Side-chain swaps in a minibinder against ferric uptake regulation protein

The target was the ferric uptake regulation protein from Marinimicrobia bacterium.

Target sequence: MVMTDSELKKFKNILKDENLKMTPQRVEVFRQVCDSNEHQESEEIFISLRKRDVNISRATVYRTMDILYQYDLVQRMDIGDGKWRYEHWLDYNQHDHLICIRCGTIVEFLNTQMEEIQNNVAKKFDYELIRHVHQLFGLCKQCRKTPVSVH

Starting binder: MRKVKASEVNRLKGGEEVEVEFEGETYEVEVYVKPDQSAYASVQNEDDDEEEVFIKQGETGEVRFESGVVFDFENSTEPNIVILLKVRRL

Here is the predicted structure of the unmutated complex.
């Protein structure tokens, strides 16, 4: 949830490897993802930073999000609309997602029995499990109550 | 970070950041090329003021500071390339 000192050190080293300076603006991009409970697109991250009066360009936001994803500081998902949405990735707090196909509402969940099954599959095939992505698509309580209407 | 001369035409790859010196001041230029080949070109001055322009492929655009310094860009028809054409003062 909160960006750690260890993550900041990793981020600094990554930027150095990419020949990019660690600027306050790039730190704010990473902080925005870490502090947010939303699954934001890069454009939404940009808008949020501008609303907080961070003087930043789209080039900086988009490039920084690409780097954060490339080096596993964030994960991303497409909920079926062709847009990448990002979230902070923590090794000890990998959530799965339950997605409403009608309204796009996302519920985060963690089930230790499912985690155990996933680990056992990885061990059976002699893999080191690095990460998993698990999405369940359905209809939320509200969308199940509301008939679809053509307008 | 690659240092380039303001007096030359400079080819920049998408995702690249370069340093440009003009009239004793240092600027950082960053370009981002989207999958559809449109691009953002952004420039940051020494006061951390950042300005940017959106440029469709094959078109030109400019980044302008209150100081009167202007960066002229062309989004090349060559994939993933943005050209810094020149830096000038109004």

All structures and outcomes here were predicted by computation, and none was checked in an experiment.

The first candidate, Y32R, ranked far worse than the starting design, which remained the baseline. On binder strand 3, Y32 had rested against target A59, Y62, R63 and D66 and hydrogen-bonded to D66. The variant could not be placed reliably, perhaps because arginine removed the ring and brought a positive charge near target R63.

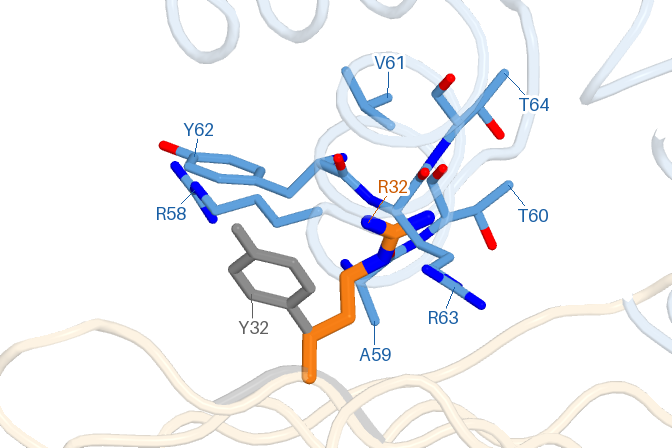
Y32R laid onto the earlier design's pose near target A59, Y62 and R63, with the old side chain gray, the new one orange and target residues blue. Each close-up shows one of several predicted models, with close polar atoms joined by dashes; the description keeps to bonds found in a majority of the models.

Swapping S42V on strand 4 together with E50S on strand 5 was expected to give a much weaker binder. Both original residues had hydrogen-bonded to target S57, and E50 also to T60. The new binding position was uncertain, and neither swap could be blamed alone.

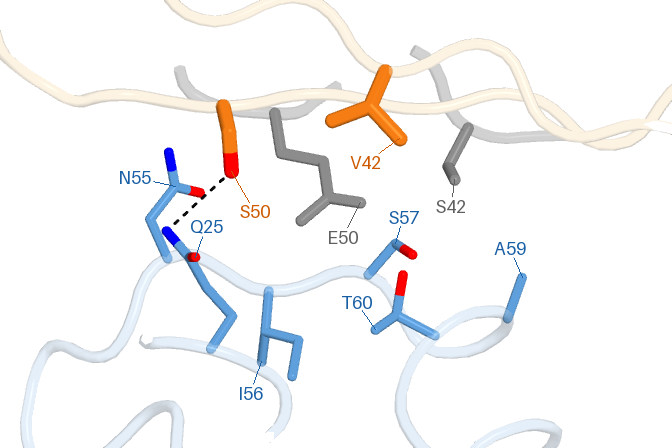
S42V and E50S beside target N55, I56, S57 and T60.

A candidate combining E17Y and Y32W ranked worse. On binder strand 2, E17 had touched target L20 and formed a salt bridge with R26. Losing that charge, or the Y32 hydroxyl that bonded to target D66, may have mattered, but no dependable complex emerged to tell.

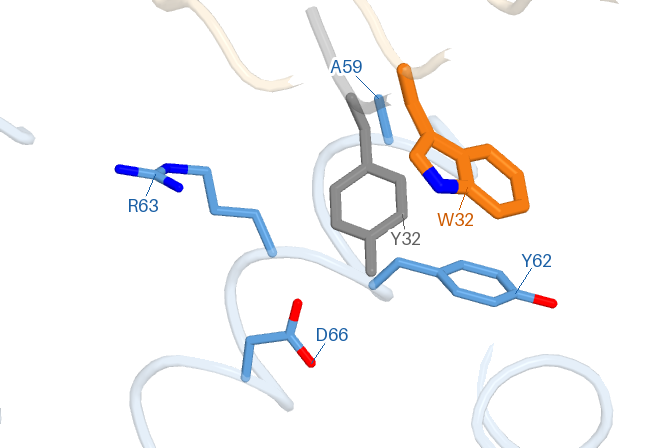
Y32W with target A59, Y62, R63 and D66.

With E17M and D48Q, the design was expected to be a weaker binder. Methionine could not replace the salt bridge to target R26, while D48, on binder strand 5, had only grazed target N55. That made E17M the likelier cause, although the swaps came together and the variant's placement was unresolved.

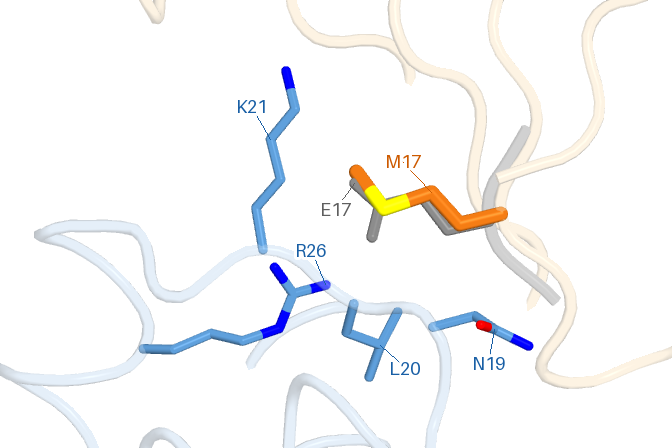
E17M near target L20, K21 and R26.

Y32R paired with S42K ranked far worse. The swaps replaced the hydrogen-bond partners of target D66 and S57 with positive side chains, facing a surface already rich in arginine. No reliable arrangement was found, and since Y32R alone had also done badly, the lysine's share was unknown.

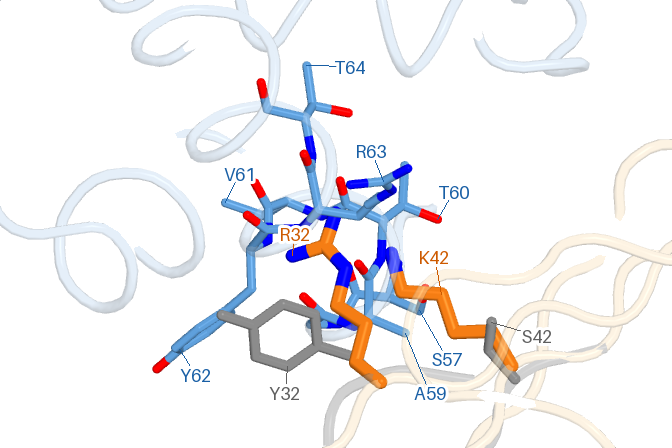
Y32R and S42K laid onto the earlier design's pose, with target S57, R58, Y62 and R63.

The candidate carrying G15W and Y32L was expected to bind much more weakly. G15, on binder strand 2, had hydrogen-bonded through its backbone to target R63. Tryptophan may have crowded that close approach, and leucine lacked tyrosine's ring and hydroxyl, but the modelled complex was too uncertain to separate these effects.

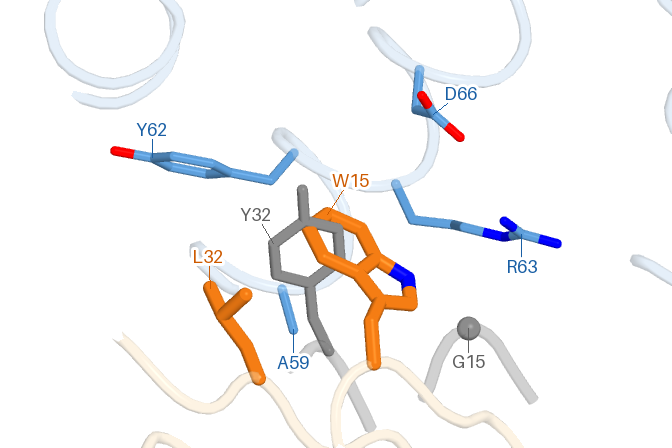
G15W and Y32L beside target Y62, R63 and D66.

S42A with D49S ranked better, and both swaps entered the baseline. Binder A42 gave up the hydrogen bond to target S57 and only brushed S57 and A59. Position 49, on strand 5, grazed target N55 before and after. The serine's hydrogen bond thus looked dispensable, but the contacts explained neither the gain nor which swap produced it.

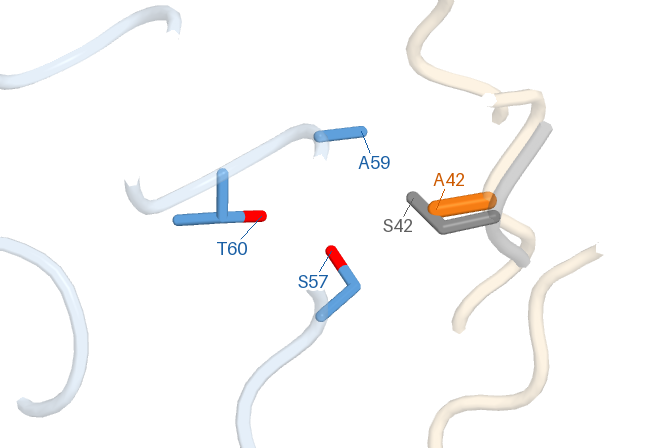
S42A next to target S57, A59 and T60.

Against this new baseline, Y40E ranked far worse. The tyrosine on binder strand 4 had lain against target R58 and A59, and without it the binder had no well-defined position. Although glutamate could in principle pair with arginine, the result suggested that a broad ring served this spot better.

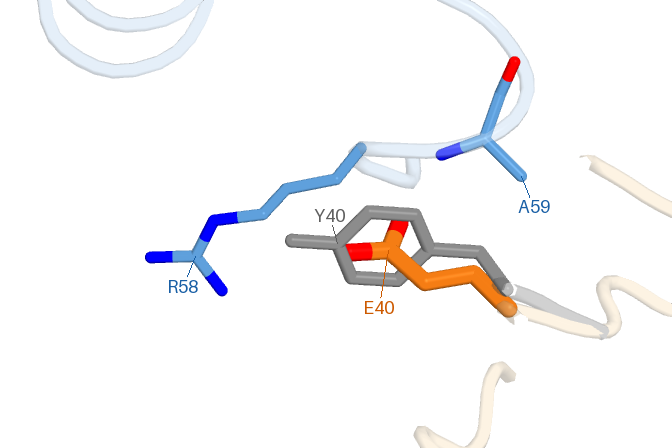
Y40E with target R58 and A59.

E17W was expected to make a much weaker binder. In the baseline, E17 touched target L20, hydrogen-bonded to the K21 backbone and formed the salt bridge with R26. The variant's contacts could not be established, but a bulky, neutral indole was probably a poor substitute for a carboxylate in this polar setting.

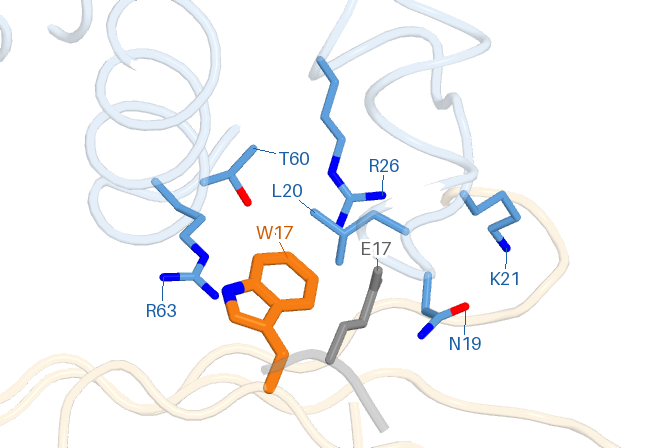
E17W among target L20, K21 and R26.

The swap E52M ranked far worse. From binder strand 5, E52 had leaned on target S57 and R58 and hydrogen-bonded to the backbone of R58 and A59. Exposed backbone amides at the start of a helix generally welcome a carboxylate. Methionine offered none, which may be why no convincing complex was predicted.

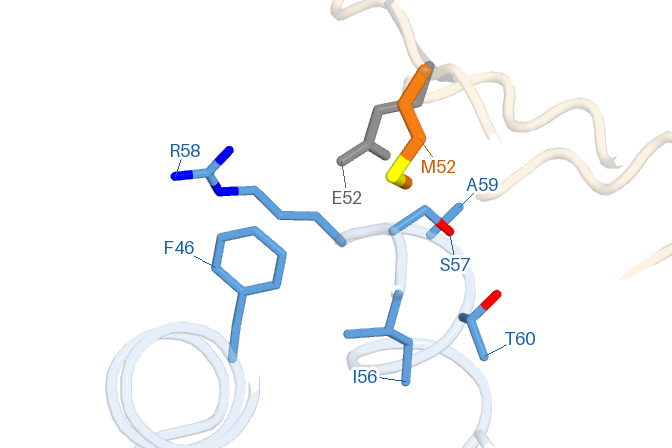
E52M laid onto the earlier design's pose near target S57, R58 and A59.

E52D ranked worse than the baseline. Aspartate kept the charge but was a carbon shorter, and the binding geometry became uncertain. The smaller penalty suggested that the charge helped, while glutamate's length was needed to reach the backbone of target R58 and A59.

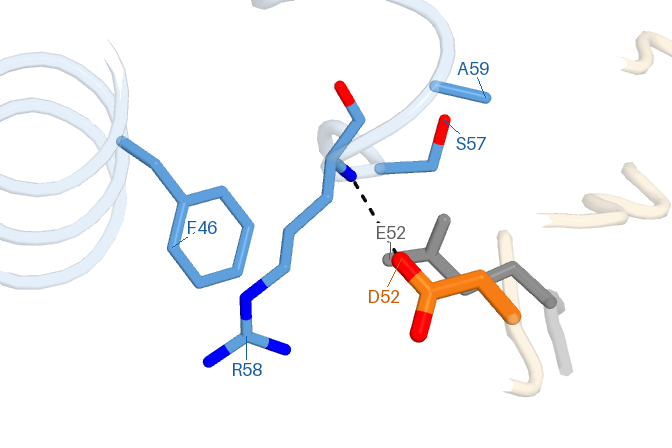
E52D beside target S57, R58 and A59.

A much weaker binder was expected from E52K. Lysine could not accept the backbone hydrogen bonds and would have put a positive charge beside target R58. This reading fitted the methionine and aspartate results, though there was no trustworthy structure to confirm it.

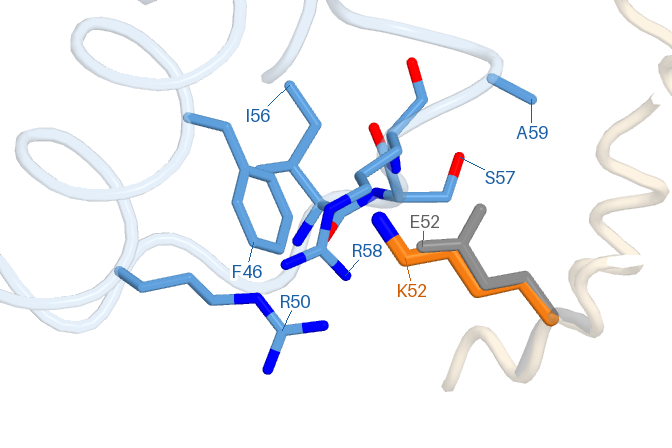
E52K laid onto the earlier design's pose, with target R50, S57, R58 and A59.

E28D, on strand 3, ranked better and was carried into the baseline. The shorter acid kept the salt bridge to target K21 but no longer nestled against that lysine, and binder E50 lost a hydrogen bond to the target S57 backbone. A less flexible side chain may have been easier to hold in place, but the contacts showed no clear reason for the gain.

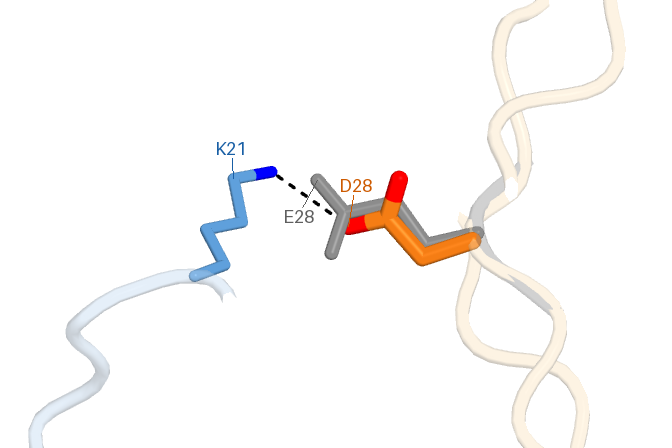
E28D facing target K21.

The E50I candidate was expected to be a stronger binder and became the baseline. Glutamate had hydrogen-bonded to target S57 and T60, whereas isoleucine settled against N55 and I56 in the target loop. Elsewhere, binder E30 gained close contact with target A59 and T60, and binder E17 lost touch with target L20. Nonpolar contact with the loop may have been worth more than hydrogen bonds that required stripping water from a charge.

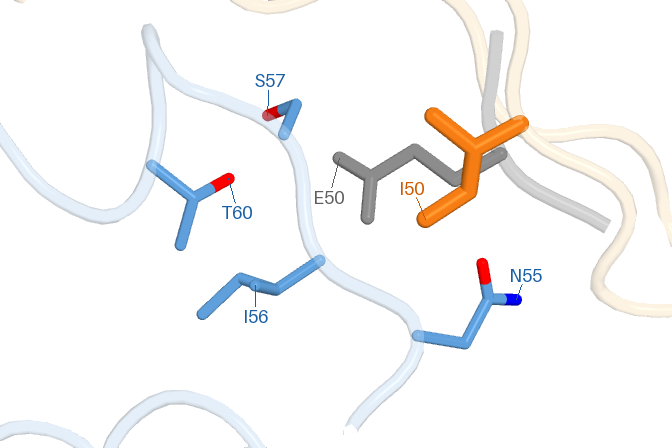
E50I along target N55, I56, S57 and T60.

Together, Y32F and E52Y ranked far worse. Phenylalanine lacked the hydroxyl that had bonded to target D66, and tyrosine lacked the carboxylate that had held the backbone of target R58 and A59. The binder could not be positioned with confidence. Given the other swaps at position 52, E52Y might have sufficed, so the cost of Y32F stayed unknown.

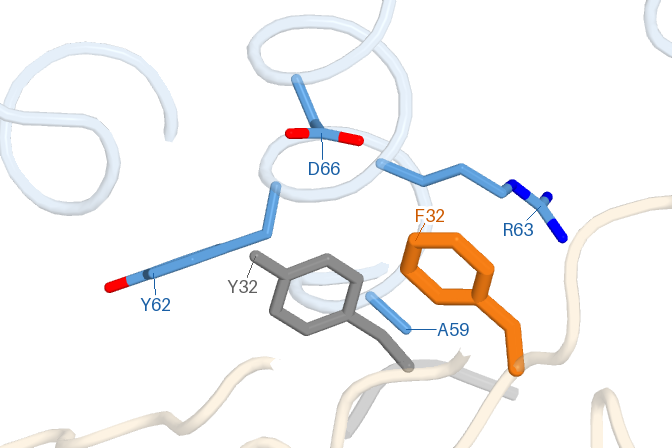
Y32F with target A59, Y62, R63 and D66.

Y32M on its own was expected to bind far more weakly. Methionine still lay against target A59, Y62 and R63, but lost both the contact and the hydrogen bond with D66. Nonpolar bulk alone was apparently not enough, pointing to tyrosine's rigid ring, its hydroxyl or both.

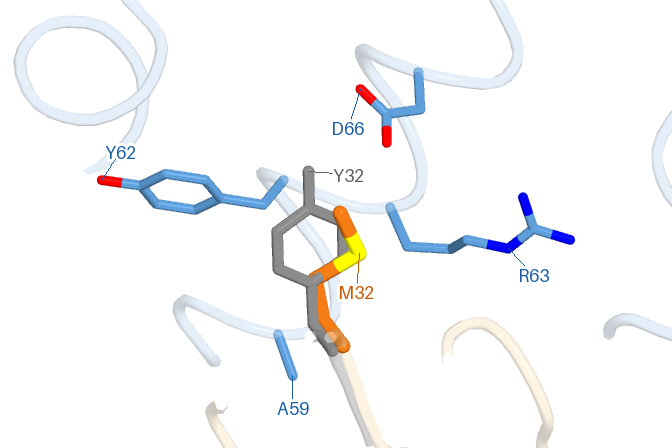
Y32M against target A59, Y62, R63 and D66.

I50M ranked about level with the baseline, so isoleucine stayed. Methionine kept the contacts with target N55 and I56 and also reached S57. The site seemed to accept either a branched or an unbranched hydrophobic side chain.

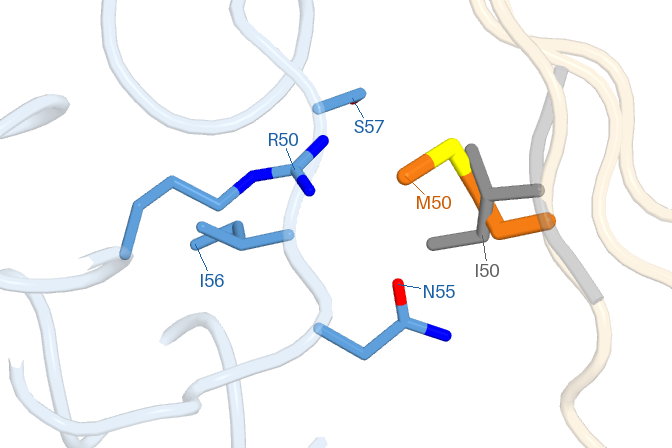
I50M near target N55, I56 and S57.

The best design overall carried E28D, S42A, D49S and E50I. It ranked far better than the start, and its interface was predicted with confidence.

Final binder: MRKVKASEVNRLKGGEEVEVEFEGETYDVEVYVKPDQSAYAAVQNEDDSIEEVFIKQGETGEVRFESGVVFDFENSTEPNIVILLKVRRL

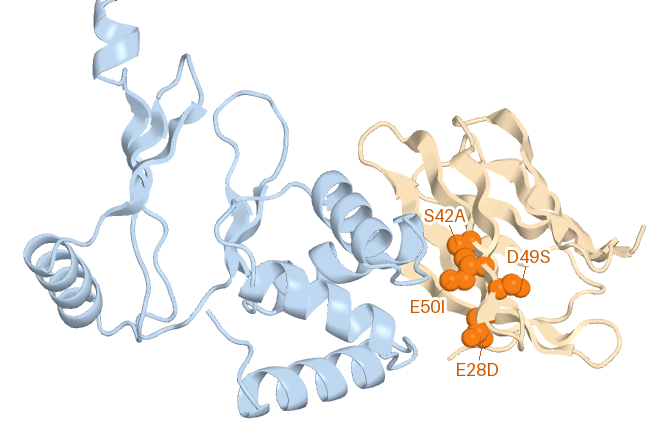
The whole final complex, with the target pale blue, the binder pale orange and side chains that differ from the start as orange spheres.

Against this target, the predictions favored binder tyrosines at 32 and 40, lying along the target helix from R58 to D66, with Y32 hydrogen-bonded to D66. They also favored well-placed acids on the binder: E52 at the backbone of target R58 and A59, E17 at target R26, and the shorter D28 at target K21. Binder E30 paired with target R26 and bonded to T60 as well, but was never varied. Position 50 did best with isoleucine or methionine against target N55 and I56, while the small residues A42 and S49 were supported only as a pair.

The predictions argued against replacing either tyrosine, putting a bulky neutral residue at 17, or shortening, neutralizing or reversing the charge of E52. Positive side chains facing target R58 and R63 fared poorly, as did larger residues at binder positions 15 and 42, though the latter were tried only alongside other swaps.